The site on HxsD, a His-Xaa-Ser system protein from Rhizobium, posed a mixed chemical problem: a strand offering backbone hydrogen bonds ran between a loop with both oily and acidic side chains and a helix bearing opposite charges. All structures and binding effects described here are model predictions, not experimental findings.

Target: MNKTTETEIRFDHSFLIQSLVMPLAAGTYRLTVDEERIEELSFAAYRILAAHLEIPSIETPSLKRQHLQVTRAEIDAALLKDQQAARSPAGEDHPSRERSSS

Starting minibinder: MTEEEEKEFRKNIKKFFKKNIPKKDELVEFRIELPGGIVIELNIQRNLKKGEIPLAKIYNESPEGKKLKEKYKEILKEEMKEILNQ

Computed backbone of the complex, before any changes:
């Protein structure tokens, strides 16, 4: 059975999707994902048929909106980079990180 | 995870890959929901370079899921490796 879900994803910084030449502005974006349920398994599994990012962000006034075809992998990578950009380079709990001292 | 739970998961994930892994060079994405609040997102592409494993993200919504996450990750690597080498 096919289903479509719509979610909102937040970017705190500008981000780049591999299919674009230019970064997209920070903001909240609508993501639409079409899925197909895979039956006859002991767990729930879904095939991703398509994913579309609506641009520009919800906050941006626009006369025209586009639906950019994306992969979940692209979105997840961009979100990870966005989370890393919000933190200092030394900011994670990693005890083996070298520190300079004078 | 018990031996019986692991055995059942392996049986079903083999069935899943056999039916659903791409037959040609294309990227296919899947989402799998498992007990313990674990969600697996798989990105599978045939003809990946040797030594590369398809990207799999495993999400954990519960404290106990951390141990389950590592176990599922190991199983997925093994089963995907077998299927991709056929």
């Amino acid at each position: 059975m096919n289903k479509t879900t719509e979610t909102e994803i937040r970017f705190d910084h500008s981000f780049l999707i591999q299919s674009l030449v230019m970064p997209l502005a920070a903001g909240t974006y609508r993501l639409t994902v079409d899925e197909e349920r895979i039956e006859e398994l002991s767990f729930a599994a879904y095939r991703i048929l398509a994913a579309h990012l609506e641009i520009p962000s919800i906050e941006t006034p626009s006369l025209k909106r586009q639906h950019l075809q994306v992969t979940r992998a692209e979105i997840d990578a961009a979100l990870l980079k966005d989370q890393q950009a919000a933190r200092s380079p030394a900011g994670e709990d990693h005890p083996s990180r070298e520190r300079s001292s004078s | 995870m018990t031996e019986e739970e692991e055995k059942e998961f392996r049986k079903n994930i083999k069935k899943f890959f056999k039916k659903n892994i791409p037959k040609k060079d294309e990227l296919v994405e899947f989402r799998i929901e498992l007990p313990g609040g674990i969600v697996i997102e798989l990105n599978i592409q045939r003809n990946l370079k040797k030594g590369e494993i398809p990207l799999a993200k495993i999400y954990n919504e519960s404290p106990e899921g951390k141990k389950l996450k590592e176990k599922y990750k190991e199983i997925l690597k093994e089963e995907m490796k077998e299927i991709l080498n056929q």

Every swap was made in the binder, on the running best.

## Design 1: helix and second strand

The swaps were F to L at position 16, V to I at position 39 and E to R at position 41. Helical F16 had packed against target I38, L41 and A45, and V39 had no lasting contact. E41 had paired with target R72, close to target D76.

The predicted effect was positive, making this the running best. L16 kept the same partners, while R41 lay against target R72 despite their like charges. No swap could be credited individually.

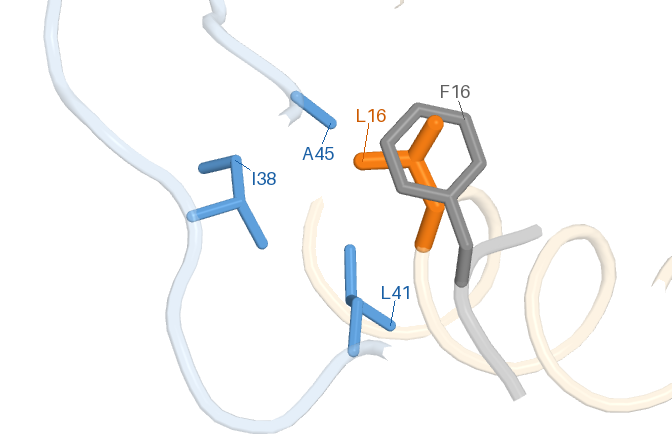
F to L at position 16 beside target I38, L41 and A45, with the old side chain gray, the new one orange and target residues blue. Dashes in these pictures mark polar contacts in a single prediction; the text goes by what most predictions agree on, which may be fewer bonds.

## Design 2: first strand and loops

This design changed E to M at position 33, L to G at position 48 and Y to K at position 59. E33 had bonded backbone to backbone with target A44, L48 had no steady partner, and Y59 had hydrogen-bonded to target D76.

The set was predicted to stabilize the complex and was carried forward. M33 added packing on target A44 and Y46. K59 left target D76, and binder R41 formed a salt bridge there, perhaps because the acid had been freed.

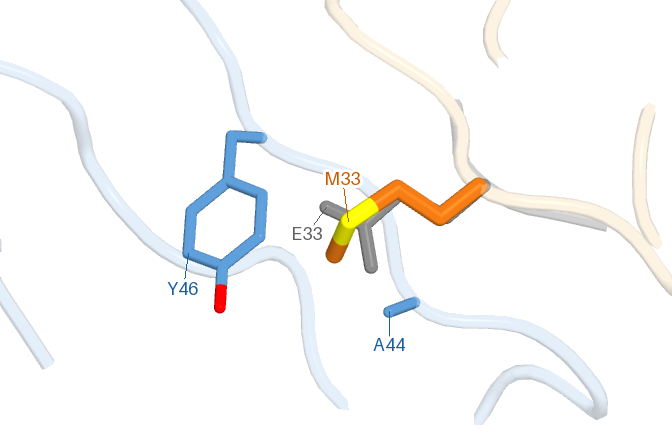
E to M at position 33, with target A44 and Y46.

## Design 3: proline and arginines

Here E became P at position 8, K became R at position 15 and E became R at position 26. E8 had grazed target S42, K15 had engaged target E40 and L41, and E26 had paired with target R47.

These swaps were expected to reduce affinity. R15 behaved much like lysine, but R26 lost the salt bridge. That loss, or proline straining the helix, may have been responsible.

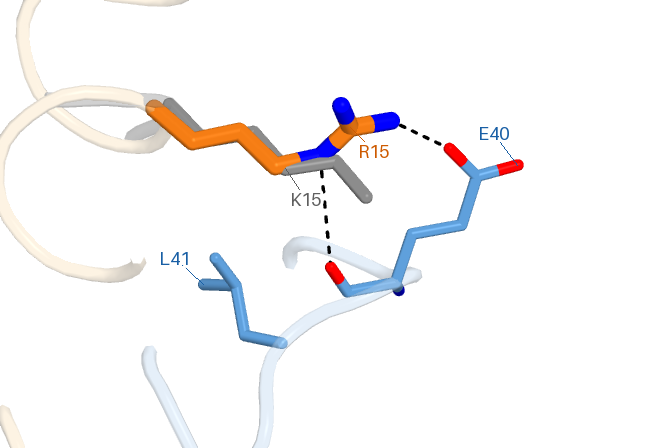
K to R at position 15, with target E40 and L41.

## Design 4: position 33

A lone swap, M to E at position 33, replaced a residue that had packed on target A44 and Y46.

The reversal was computed to be favorable and became the running best. E33 kept its backbone bond and packing with target A44 but left Y46. The contacts did not explain the gain, which suggested that design 2 had benefited from its loop swaps.

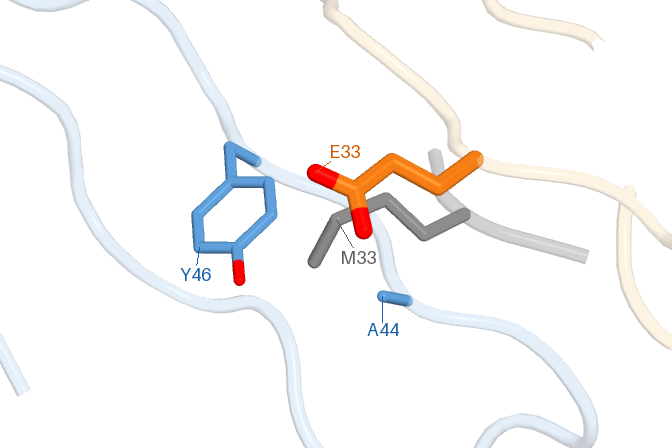
M to E at position 33, with target A44 and Y46.

## Design 5: position 28

V to A at position 28 shortened a strand residue that had rested on target R47.

The predicted effect was negative. A28 hardly reached the arginine, and binder N20 lost its hydrogen bond to it. Valine probably helped hold that long side chain in place.

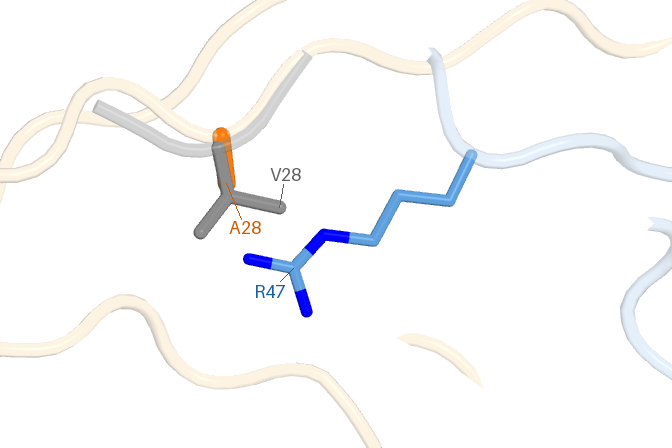
V to A at position 28, with target R47.

## Design 6: position 73

K to Y at position 73 altered a second-helix residue with no lasting target contact.

The swap was computed to be unfavorable. Y73 found no partner either, so the contacts left the result unexplained.

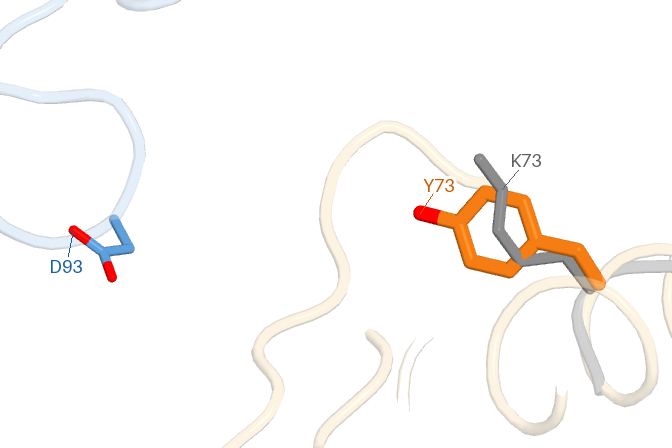
K to Y at position 73, with target D93.

## Design 7: position 30

F to L at position 30 removed a first-strand ring that had lain against target R47.

This was predicted to destabilize the complex. L30 still touched the arginine, but binder V28 no longer did. The flat ring may have positioned R47 better.

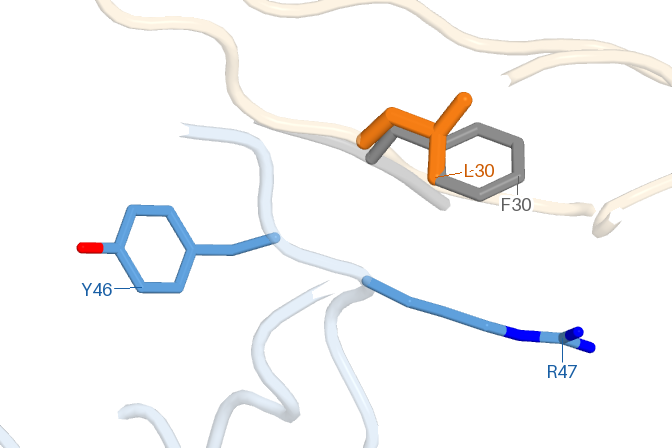
F to L at position 30, with target Y46 and R47.

## Design 8: hydrophobic swaps

The swaps were K to F at position 15, L to V at position 55 and K to L at position 66. K15 had touched target L41 and hydrogen-bonded to the target E40 backbone, L55 had brushed target D76, and K66 had no steady partner.

Affinity was expected to fall. F15 packed on target E40 and L41 but could not donate the hydrogen bond, a plausible cost. The other positions gained no contacts.

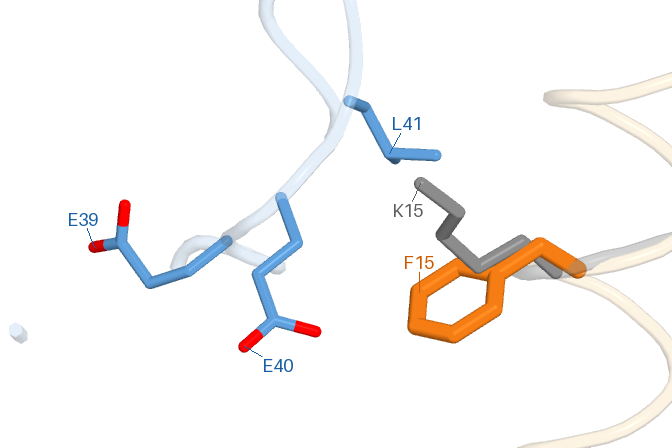
K to F at position 15, with target E39, E40 and L41.

## Design 9: along the first strand

This design changed L to F at position 27, I to L at position 32 and E to R at position 61. L27 had touched target T71, strand residue I32 had covered target F43 and A45, and E61 had no lasting contact.

Together they had a negative predicted effect. F27 kept its partner and R61 found none, while L32 lost target F43. Isoleucine's branching may have fitted better.

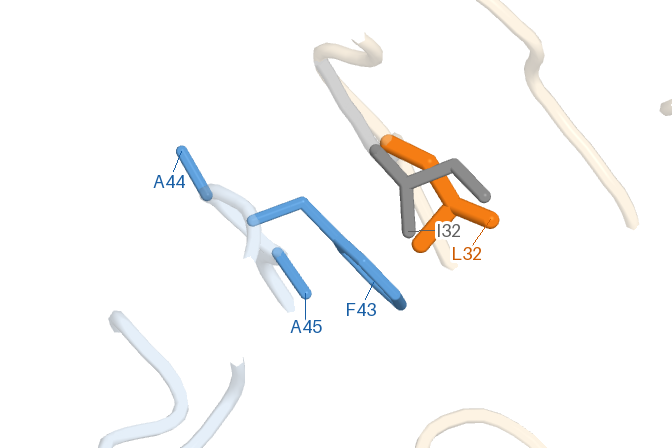
I to L at position 32, with target F43, A44 and A45.

## Design 10: charged positions

K became F at position 19, E became I at position 29 and R became E at position 31. K19 had bonded to target E39 and E40. E29 had touched target I48 and T71 and hydrogen-bonded to the backbone of target R72 and A73. R31 had paired with target E35 and packed on target Y46.

The combination was computed to be highly unfavorable. The strand's backbone bonds survived, but F19 lost contact, I29 could not bond to the target helix, and E31 faced target E35 with like charge. Any of these could have contributed.

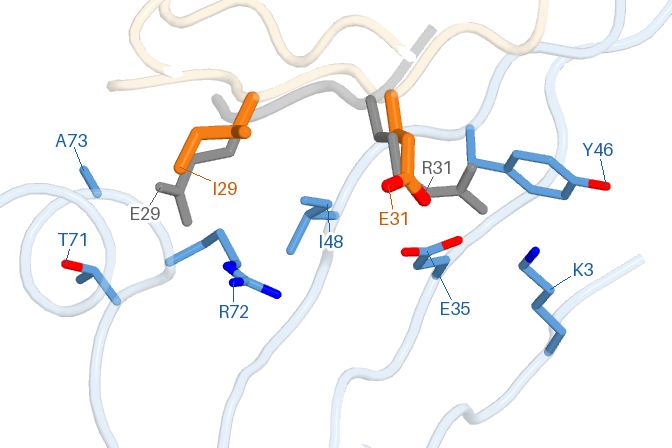
E to I at position 29 and R to E at position 31, with target K3, E35, Y46, I48, T71, R72 and A73.

## Design 11: position 33

E to Y at position 33 put a ring where glutamate had contacted target A44.

The swap was predicted to destabilize the complex greatly. Y33 packed on target Y46, while binder R31 lost its packing there, suggesting crowding. As with methionine, reaching Y46 from this position brought no advantage.

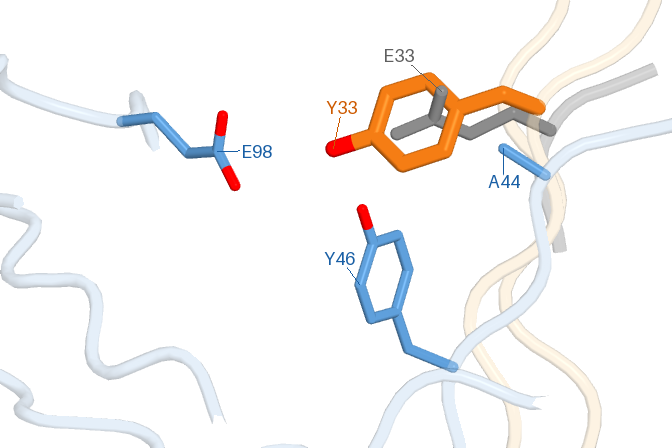
E to Y at position 33, with target A44, Y46 and E98.

## Design 12: across the sheet

The swaps were R to L at position 31, E to Q at position 33 and R to K at position 41. R31 had engaged target E35 and Y46, and E33 target A44. R41 had packed on target R72 and bridged to target D76 and E98.

A large reduction in affinity was expected. L31 and K41 lost the salt bridges, probably a major cost, and Q33 kept only its backbone bond. Lysine stayed near target R72 without compensating partners.

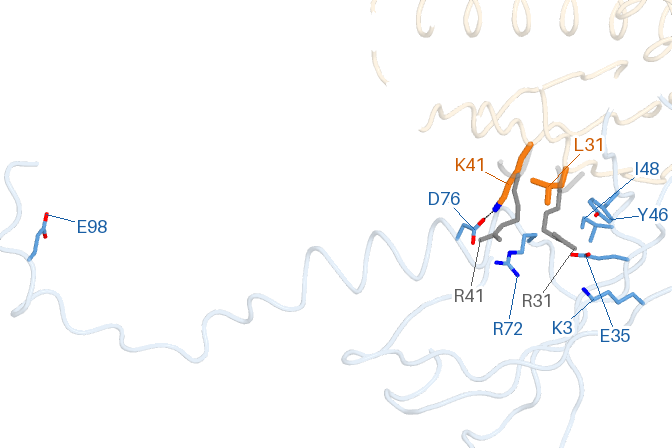
R to L at position 31 and R to K at position 41, with target K3, E35, Y46, I48, R72, D76 and E98.

## Design 13: neutral side chains

Here K became L at position 15, E became Y at position 29 and R became N at position 41. K15 had bonded to the target loop, E29 to the target helix backbone, and R41 to target D76 and E98.

The predicted effect was strongly negative. L15 kept only packing on target L41, and N41 lost contact. Y29 traded its bonds to the helix backbone for one to target D76, apparently too little compensation.

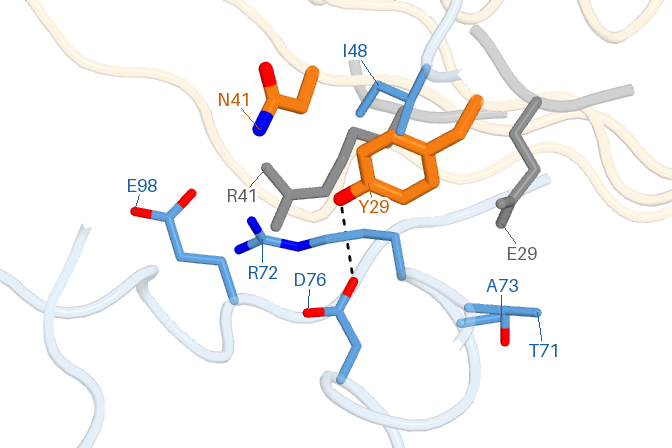
E to Y at position 29 and R to N at position 41, with target I48, T71, R72, A73, D76 and E98.

## Design 14: larger side chains

This design changed N to R at position 12, K to W at position 19 and P to H at position 54. N12 had hydrogen-bonded to target S42, K19 to target E39 and E40, and P54 had rested on target A73 and D76.

The set was computed to be unfavorable. H54 gained a hydrogen bond to target D76, but R12 left target S42 and W19 lost contact. The losses along the target loop likely outweighed the gain.

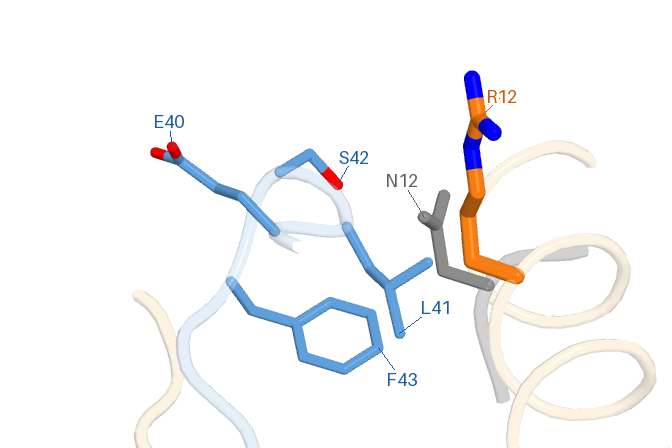
N to R at position 12, with target E40, L41, S42 and F43.

## Design 15: second and fourth strands

The swaps were I to V at position 39, R to E at position 41 and L to H at position 55. I39 had no steady partner, R41 had bridged to target D76 and E98, and L55 had skimmed target D76.

They were predicted to destabilize the complex substantially. E41 paired with target R72 but sat near acidic D76, a possible repulsion. Contacts at V39 and H55 were unchanged.

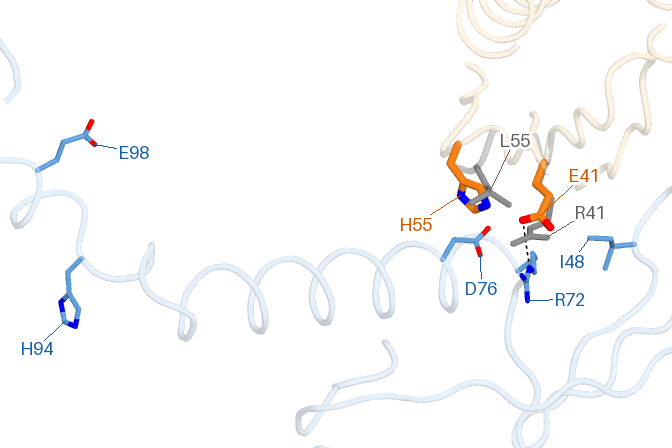
R to E at position 41 and L to H at position 55, with target I48, R72, D76, H94 and E98.

## Design 16: position 41

R to E at position 41 now came alone, replacing the partner of target D76 and E98.

It was expected to reduce affinity. E41 again paired with target R72, so satisfying the acids seemed to matter more. The loss was smaller than in design 15, implicating that design's other swaps too.

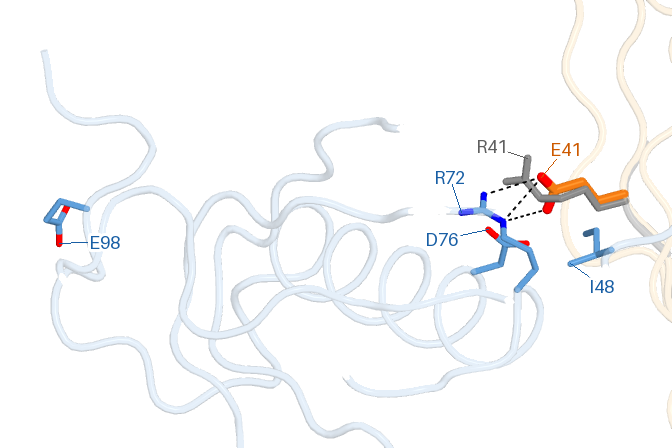
R to E at position 41, with target I48, R72, D76 and E98.

## Design 17: position 20

N to L at position 20 replaced a loop residue that had hydrogen-bonded to target R47.

The predicted effect was sharply negative. L20 packed on target I38 and R47, but the hydrogen bond vanished and binder F30 lost its packing on the arginine. This spot apparently needed a polar partner.

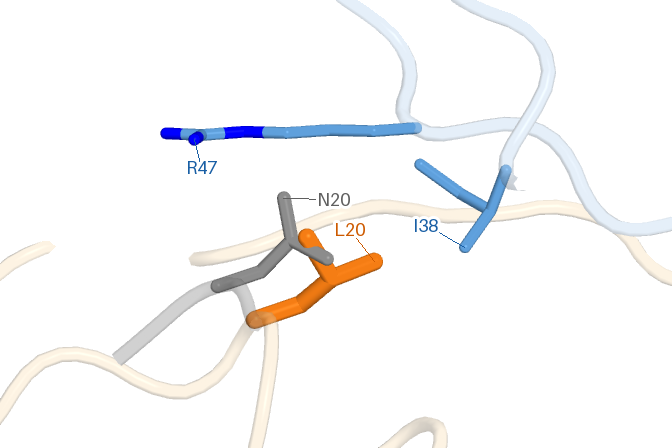
N to L at position 20, with target I38 and R47.

## What the target wants

Design 4 was the overall best, computed to be far more favorable than the start, with a confidently predicted interface. It carried L16, I39, R41, G48 and K59.

Final sequence: MTEEEEKEFRKNIKKLFKKNIPKKDELVEFRIELPGGIIIRLNIQRNGKKGEIPLAKIKNESPEGKKLKEKYKEILKEEMKEILNQ

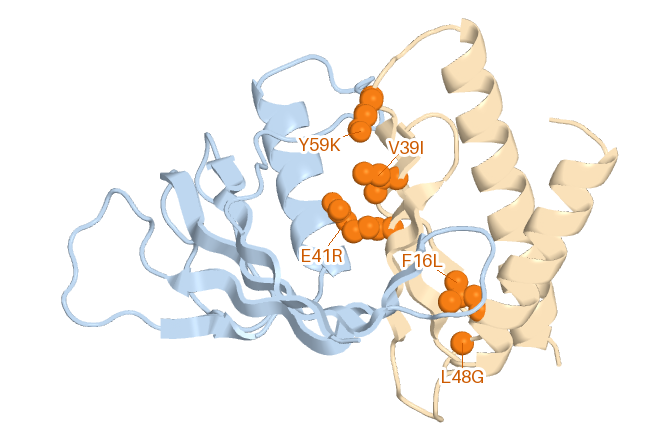
The final complex, with the target pale blue, the binder pale orange and side chains that differ from the start as orange spheres.

The predictions favored a binder strand pairing through positions 29, 31 and 33 with target I48, Y46 and A44. Hydrophobic F9, I13, L16, I32 and L34 covered the patch formed by target I38, L41, F43 and A45.

Single swaps supported arginine at 41 for target D76 and E98, glutamate at 33, and N20, V28 and F30 around target R47. Combined swaps suggested, less firmly, keeping binder N12 for target S42, K15 and K19 for the acidic loop, E26 for target R47, E29 for the start of the target helix, and R31 for target E35.

The predictions disfavored bulk at 33, an acid at 41, smaller side chains at 28 and 30, and trading hydrogen bonds or salt bridges for hydrophobic contact.